# Reshaping a minibinder for a YlbF family regulator

A phenylalanine projects from one helix of a YlbF family regulator from Butyrivibrio, offering a binder a flat, greasy ring among polar neighbours. The surface around that ring was the site for a 66-residue, three-helix minibinder. Nothing here was measured: every structure and every effect on binding is a computed prediction.

Target sequence: MNDREISIEEENDVLKTADRLCELIKSSAEFNEYRDALEALKADDNLYKQVEEIRKNNFFAHNGSYGKMSYDEYCNVYNATRMIRQNKLAGRFLDAELDFARMMQKINDKITDTVNLDFDFM

Starting binder sequence: AEEAFRLLEELDDDDDDGEGGAIASFYVYRAKIILYIASSSGEEPDSERVMRLLRIARRFRERRRR

In silico complex, binder last:
């Protein structure tokens, strides 16, 4: 094998390692609890739809323009979020989703920060 | 955080299916994760990191339009 063929096999090993990472994510406690909690929540369709609307409203209230929402609207979103988290199924799902999202953020950061691509020319 | 969210809305509305668009969409996706974690946890988002990700996404989309 020449150096180019060895490098091609090394690239295949990188992709096989990435496949192993995906397997580990699928077997992780974080992913499996998220999936199990989501399935349990979806069994109650009305509750599932309420959680989806509250997640959306909370995202925009927290990260969007505060000045576009009245104080009463902002308080209503926060109160709805606090109340829905007290529900056993919704609370389980929201906690599991947060844990899984944090895991995925760390994985994505580790991968892309290691490459150190330079986009300053853009 | 309001500046970062406004840029996210601008870039999220730009429906681009091309190869450069796919790269830009990945950076938008990463920015969305950071903002979502902040809202779900009640923590302040890392707005500087969100802005950095979104500026990269915007530049990919601008280059593609040429």
């Amino acid at each position: 094998m020449n150096d180019r063929e060895i490098s091609i096999e090394e690239e295949n090993d990188v992709l096989k390692t990435a496949d192993r990472l995906c397997e580990l994510i699928k077997s992780s406690a974080e992913f499996n609890e998220y999936r199990d909690a989501l399935e349990a929540l979806k069994a109650d369709d009305n509750l599932y739809k309420q959680v989806e609307e509250i997640r959306k409203n909370n995202f925009f209230a927290h990260n969007g323009s505060y000045g576009k929402m009245s104080y009463d609207e902002y308080c209503n979103v926060y109160n709805a979020t606090r109340m829905i988290r007290q529900n056993k199924l919704a609370g389980r799902f929201l906690d599991a989703e947060l844990d899984f999202a944090r895991m995925m953020q760390k994985i994505n950061d580790k991968i892309t920060d290691t490459v150190n691509l330079d986009f300053d020319f853009m | 955080a309001e500046e970062a969210f406004r840029l996210l809305e601008e870039l999220d509305d730009d429906d681009d299916d091309g190869e450069g668009g796919a790269i830009a969409s990945f950076y938008v996706y990463r920015a969305k994760i950071i903002l979502y974690i902040a809202s779900s946890s009640g923590e302040e988002p890392d707005s500087e990191r969100v802005m950095r990700l979104l500026r990269i996404a915007r530049r990919f989309r601008e280059r593609r339009r040429r």

The phenylalanine is the target's F59, and at the outset the binder's F5, L35, Y36 and S39 gathered around it. Binder helix 2 also ran along the target helix bearing E97, Q105, D109 and T112, while helix 3 reached the target's F119 and M122. Each mutant was made from the best design so far, called the parent, and compared with it.

## A1R/R49Q

For A1R/R49Q, predicted binding came out level with the parent's. Binder residue 1 only brushed the target's N63, whether it was alanine or arginine. In helix 3, glutamine gave up the salt bridge from R49 to the target's D109, suggesting that this charge pair was dispensable here. Neither substitution was kept.

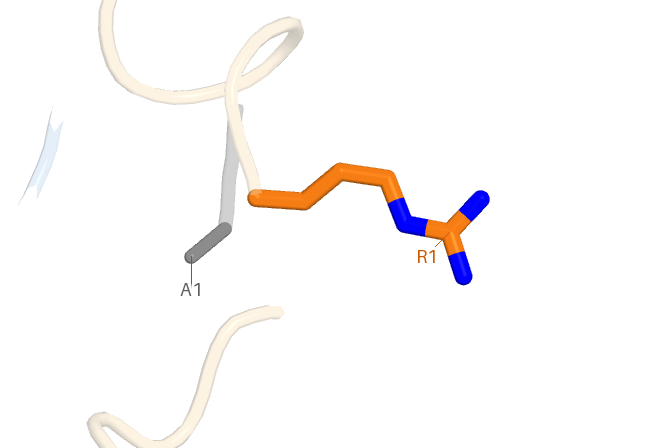
A1R, with the old side chain in gray and the new in orange; target residues, blue in the close-ups, are too distant to appear here. Throughout, dashed lines are the polar contacts of just the one model drawn; only those that persist from model to model count as bonds in the text.

## A1S/E2A

With A1S/E2A applied, predicted binding went up. S1 grazed the target's N63 much as alanine had, and shortening E2 in helix 1 removed its contact with the target's S65. Elsewhere, the binder's L8 settled against the target's F59, and I33 against Q105.

Alanine favors helices and avoids holding an unpaired charge at the interface, which may have helped, although the two substitutions were not separated. This mutant became the parent.

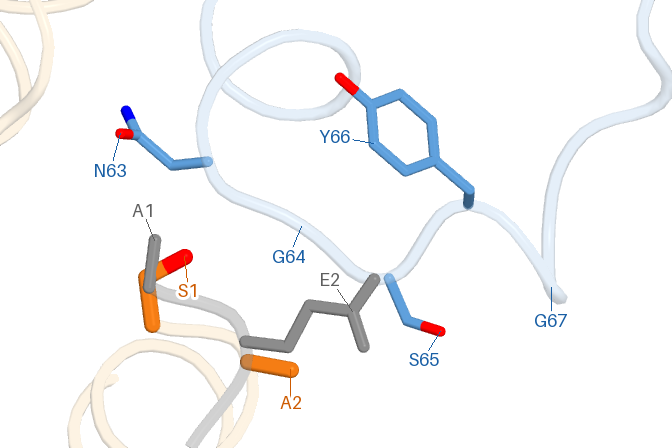
E2A and A1S beside the target's N63, G64, S65, Y66 and G67.

## S1H/I37V/S41I

The S1H/I37V/S41I mutant was predicted to engage the target less strongly than the parent. In the parent's helix 2, I37 nestled among the target's L98, A101, R102 and Q105, and S41 touched L98. Valine may have underfilled the first spot, or isoleucine crowded the second, but the mutant could not be placed reliably enough to tell. It was dropped.

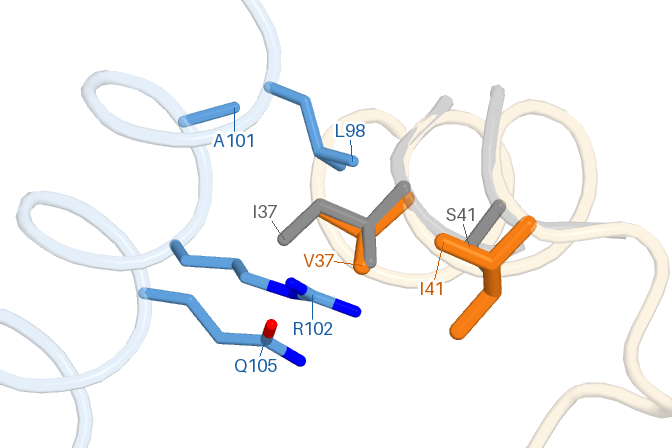
I37V and S41I with the target's L98, A101, R102 and Q105.

## L35H/Y36W/I37M

Where L35H/Y36W/I37M was made, modelled affinity fell steeply. These consecutive helix 2 residues had covered the middle of the site: L35 lay on the target's F59 and N63, Y36 hydrogen-bonded to R55 and E97, and I37 faced A101 and its neighbours.

Histidine is more polar than leucine, tryptophan lacks tyrosine's hydroxyl, and methionine is floppier than isoleucine. Any of these could have hurt, and no trustworthy structure emerged to distinguish them. The parent stayed.

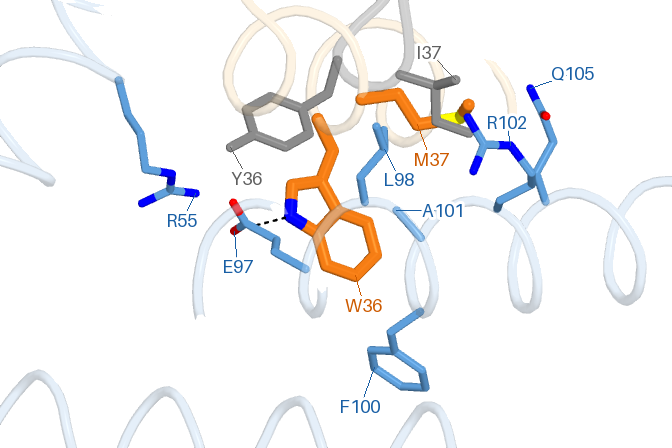
Y36W and I37M with target residues including R55, E97, A101 and Q105.

## L35S/G42S/I56Y

Computed binding for L35S/G42S/I56Y showed a loss relative to the parent. S35 retained the backbone hydrogen bond to the target's N63 and still touched F59, but no longer packed against N63. The binder's L8 also left F59. Loop residue 42 remained at the fringe of the target's H62, while Y56 in helix 3 reached F119.

Serine's small, polar surface is a plausible cause, though its effect was not isolated. All three substitutions were discarded.

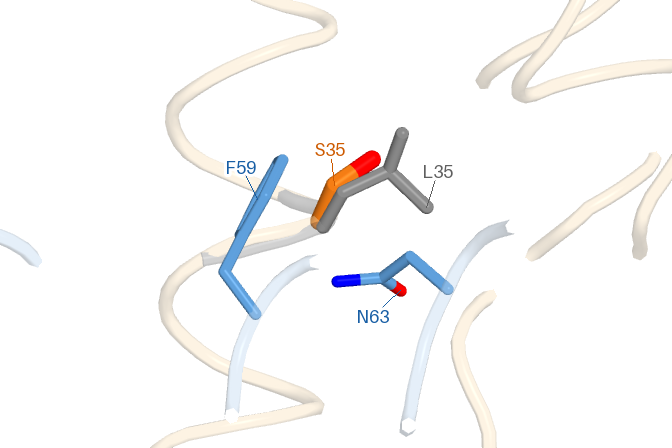
L35S next to the target's F59 and N63.

## S40Q

When S40Q was applied alone, predicted binding went down. Near the end of helix 2, S40 had hydrogen-bonded to the target's R85 through both backbone and side chain. Glutamine reached the backbone of the target's R55 instead, and the binder lost backbone hydrogen bonds from A38 to H62 and from S39 to N58.

The longer side chain seems to have shifted this end of the helix at a cost its new bond did not cover. The parent was unchanged.

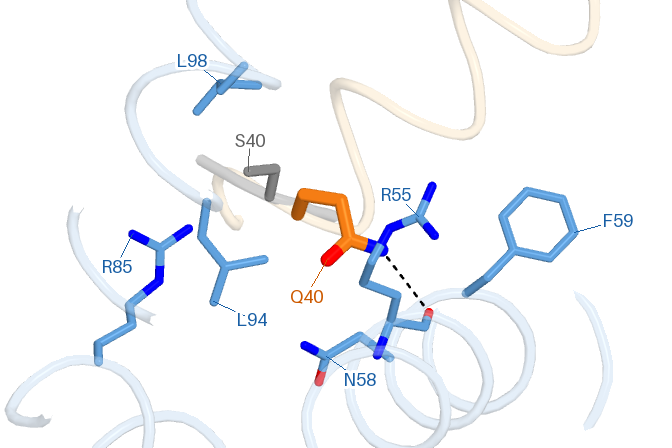
S40Q among target residues including R55, N58, F59 and R85.

## Y29L/R30H/R49K

In the model, Y29L/R30H/R49K engaged the target more strongly than the parent did. R30 in helix 2 had formed a salt bridge with the target's D109 and a hydrogen bond with T112. The more compact histidine hydrogen-bonded to D109 and rested on N108 and T112. K49 preserved its position's salt bridge to D109, while L29 gave up only a glancing contact with N108.

The binder's F26, Y27 and I33 gained packing against the target's I111, T112 and A101 respectively, although some contacts elsewhere, including Y36's bond to R55, lapsed. Smaller side chains may have let the helices sit closer. All three substitutions were carried forward.

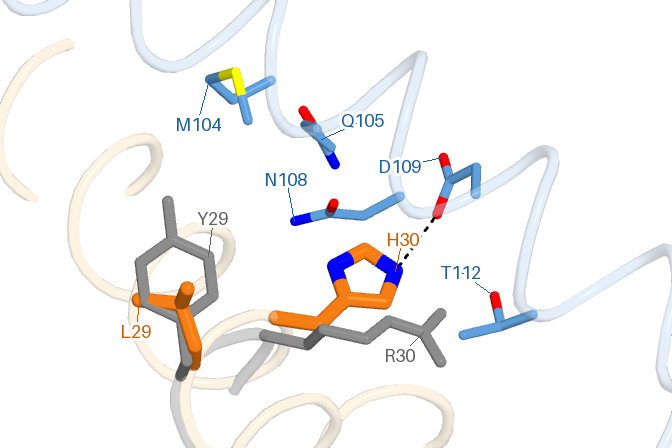
R30H and Y29L facing the target's M104, Q105, N108, D109 and T112.

## L35Y

With L35Y, predicted affinity was preserved. Tyrosine took over leucine's packing against the target's F59 and N63 and kept the backbone hydrogen bond, although the binder's Y36 and S39 drew away from F59. Another large side chain with ample nonpolar surface apparently served about as well. The parent kept leucine.

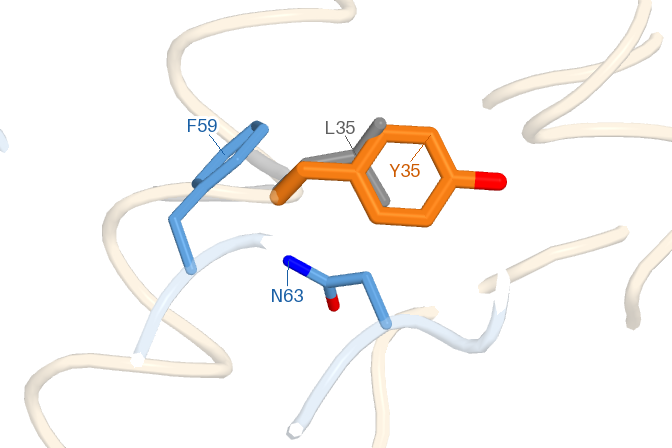
L35Y beside the target's F59 and N63.

## F5L/I56T/R59A

The binding prediction for F5L/I56T/R59A was a tie with the parent. In helix 1, leucine held on to the target's F59 and F60 but lost phenylalanine's reach to N63 and G64. In helix 3, T56 kept the target's F119 and let go of L117. A59 still touched F119 and M122, without arginine's hydrogen bond to the M122 backbone.

The main hydrophobic contacts survived the trimming, which may explain the tolerance. The mutant was not adopted.

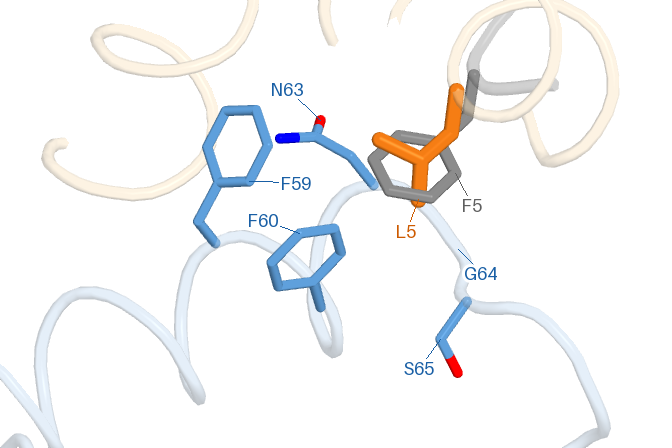
F5L with the target's F59, F60, N63, G64 and S65.

## L35N/Y36H/P45Y

Once L35N/Y36H/P45Y was applied, predicted binding dropped sharply. Y36 had lain against the target's R55, F59, E97 and A101 and hydrogen-bonded to E97; the shorter histidine scarcely reached that patch. N35 still touched F59 and hydrogen-bonded to N63, while loop residue 45 remained peripheral. Hydrogen bonds from the binder's A38 and S40 were lost too.

The vacated tyrosine site looks the likeliest cause, perhaps compounded by polarity at position 35. None of the three was kept.

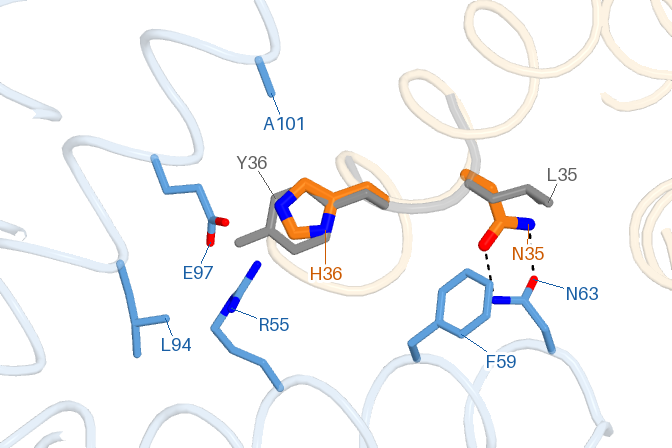
Y36H and L35N with target residues including R55, F59, N63 and E97.

## I34H/S39F/R64V

The I34H/S39F/R64V mutant was predicted to engage the target far less strongly than the parent. In helix 2, S39 had sat against the target's F59 and H62, with a backbone hydrogen bond to N58. I34 only skimmed the target's Q105, and R64 in helix 3 had no lasting contact.

A phenyl ring may simply not fit where serine did, but the mutant's placement was too uncertain to confirm that. The parent stood.

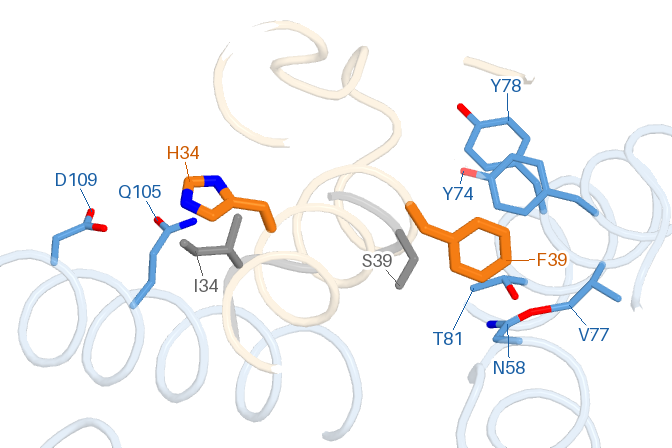
S39F and I34H with target residues including N58, Y74, Y78 and Q105.

## I34L/L35E

Where I34L/L35E was made, computed affinity plunged, and no dependable bound structure was found. I34L was a conservative change at a marginal contact, whereas L35E put a charge where leucine had covered the target's F59. Stripping water from a carboxylate to lay it on a nonpolar ring is costly, so glutamate is the stronger suspect. Both were discarded.

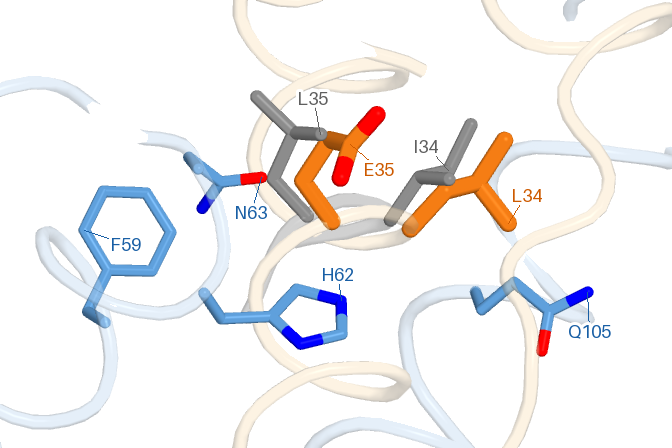
L35E and I34L with the target's F59, H62, N63 and Q105.

## S40Q/G42F/R59A

For S40Q/G42F/R59A, the prediction was a gain in binding over the parent. In the loop after helix 2, G42 had hardly reached the target's H62. Phenylalanine filled a pocket lined by the target's N58, H62, Y74, V77, Y78 and T81, whose aromatic and aliphatic walls suit a ring. Q40 hydrogen-bonded to N58 and the R55 backbone, and A59 stayed against F119 and M122. The binder's Y36 regained its bond to R55, while L35 lost its F59 contact and its backbone bond to N63.

S40Q alone had hurt an earlier parent, and R59A had been part of a tie, so F42 probably drove the gain, perhaps also making a better setting for glutamine. G42F was never tested alone, however. The triple mutant became the parent.

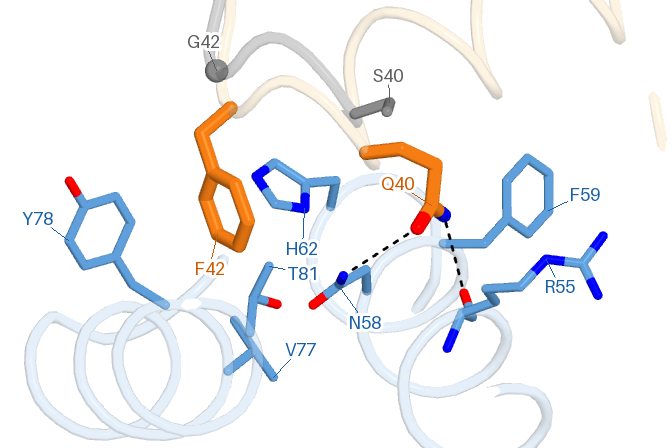
S40Q and G42F with target residues including R55, N58, H62, V77, Y78 and T81.

## I33L/Y36R/S41Y

With I33L/Y36R/S41Y applied, predicted binding went far down. Y36 had hydrogen-bonded to both R55 and E97 of the target while its ring lay on F59. Arginine lost those interactions and brought a positive charge close to R55.

L33 and Y41 both found packing, around the target's M104 and on L98 respectively, so repulsion and the missing tyrosine offer the better explanation. The mutant was set aside.

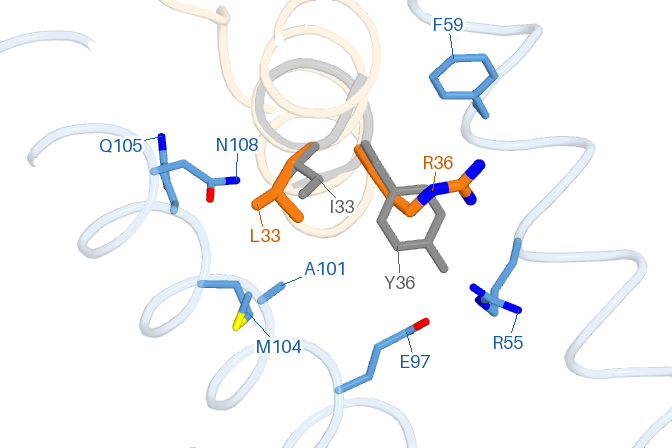
I33L and Y36R with target residues including R55, F59, E97, M104 and Q105.

## H30L/Q40T/F42M

As modelled, H30L/Q40T/F42M engaged the target much less strongly than the parent. Methionine touched only the target's Y78 in the pocket F42 had filled. T40 turned from the target's R55 and N58 toward R85 and L98, and L30 could not supply histidine's hydrogen bond to D109.

The result fits a pocket that prefers a broad, rigid ring, though three interface positions changed together. The parent remained.

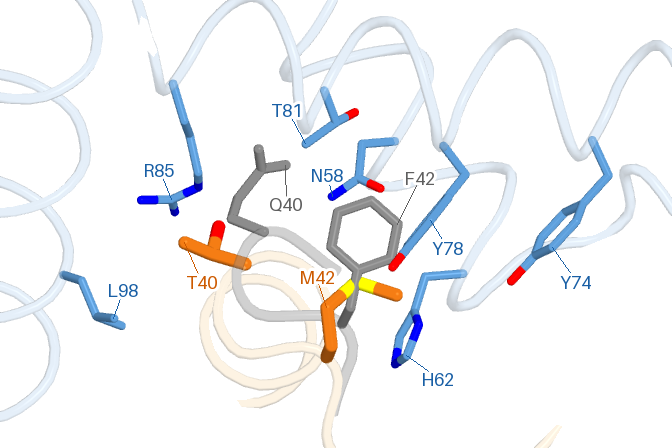
F42M and Q40T with target residues including N58, H62, Y78, R85 and L98.

## F5V/F26L/Y27K

Where F5V/F26L/Y27K was made, predicted affinity declined. V5 kept the target's N63 but lost F59, F60 and G64. In helix 2, L26 no longer held the target's N108, I111 and T112, and K27 only grazed T112 and N116. Each substitution removed an aromatic ring and some packing with it, so the cost may have been shared. None was carried forward.

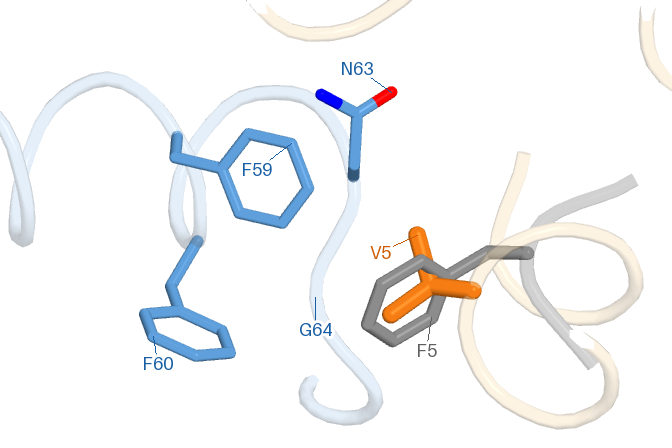
F5V with the target's F59, F60, N63 and G64.

## H30N

Binding computed for H30N was on a par with the parent's. Asparagine stayed against the target's N108 but lost the hydrogen bond to D109 and the packing on D109 and T112. Those contacts were apparently worth little in this parent, which also suggests that the H30L/Q40T/F42M loss came mainly from positions 40 and 42. Histidine was retained.

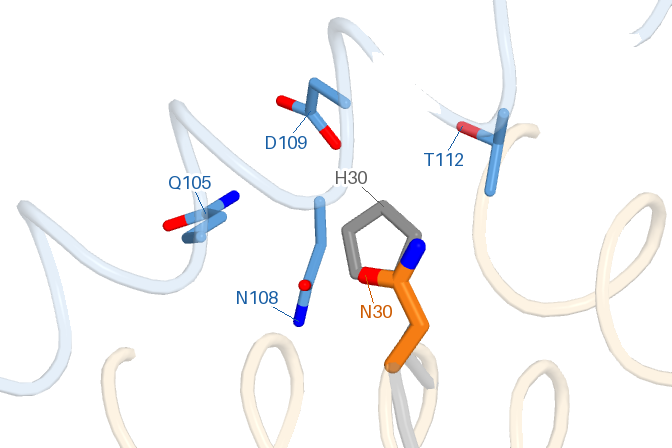
H30N opposite the target's Q105, N108, D109 and T112.

## G20L

When G20L was applied, predicted binding rose. Position 20 lies in the loop between the binder's first two helices, and neither residue made a lasting contact with the target, so the interface does not explain the gain. Replacing a flexible glycine might have steadied the loop. This mutant became the parent.

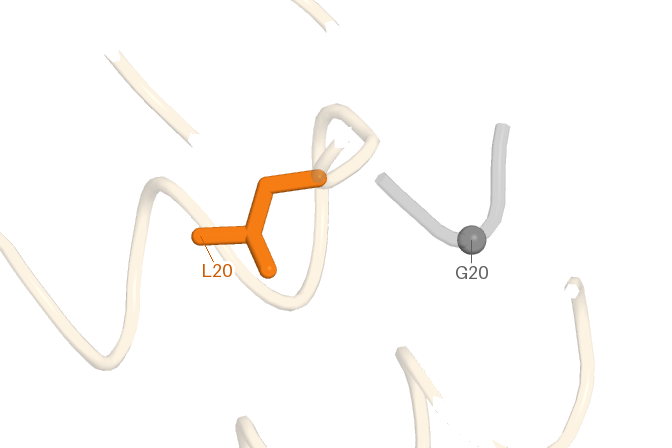
G20L, with the old binder laid onto the new pose and no target residue near enough to draw.

## F5L/H30N/Q40S

The F5L/H30N/Q40S mutant was predicted to engage the target less strongly than the parent. F5 had spanned the target's F59, F60, N63, G64 and Y66, whereas leucine touched only N63, and the binder's E9 lost its hydrogen bond to Y66. S40 fell short of glutamine's bonds to R55 and N58, while N30 hydrogen-bonded to N108 in place of D109.

Since H30N alone had been neutral, positions 5 and 40 are the likelier causes. F5L had been tolerated earlier, but in a mutant where it still reached F59 and F60. The parent was kept.

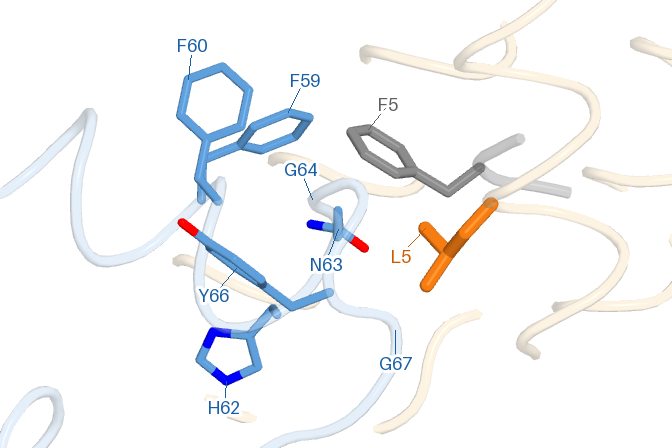
F5L with target residues including F59, F60, N63, G64 and Y66.

## What this target wants from a binder

The best design was the one produced by G20L, carrying A1S/E2A/G20L/Y29L/R30H/S40Q/G42F/R49K/R59A in all. It was predicted to bind far better than the start, with a confidently modelled interface.

Final binder sequence: SAEAFRLLEELDDDDDDGELGAIASFYVLHAKIILYIASQSFEEPDSEKVMRLLRIARAFRERRRR

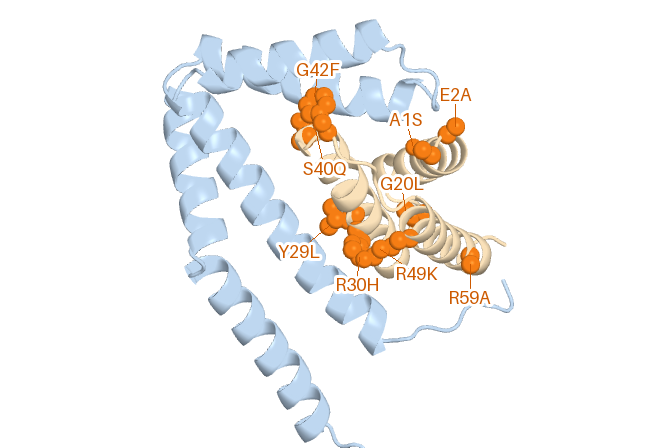
The final complex, with the target in pale blue, the binder in pale orange and side chains that differ from the start as orange spheres.

The predictions favor aromatic anchors on the binder: Y36 lying on the target's F59 and bonding to R55 and E97, and F42 filling the pocket around Y74, V77 and Y78. F5 covers the target's F59 to Y66 patch, while F26 and Y27 cover the area around T112. Most of this evidence came from combined substitutions, so individual roles remain inferences.

Around those rings, the models favor isoleucine at binder position 37, a small residue at 39, and leucine or tyrosine at 35. Glutamine at 40 was favored only alongside F42. Away from the core, they favor S1 with A2, and leucine at 20. Positions 30, 49, 56 and 59 look more forgiving, each having shed contacts in a mutant with no predicted cost.

The predictions argue against replacing Y36, especially with a positive charge beside the target's R55. They also disfavor small polar or charged residues at 35, bulk at 39, a flexible chain in place of F42, and removing several aromatic rings at once.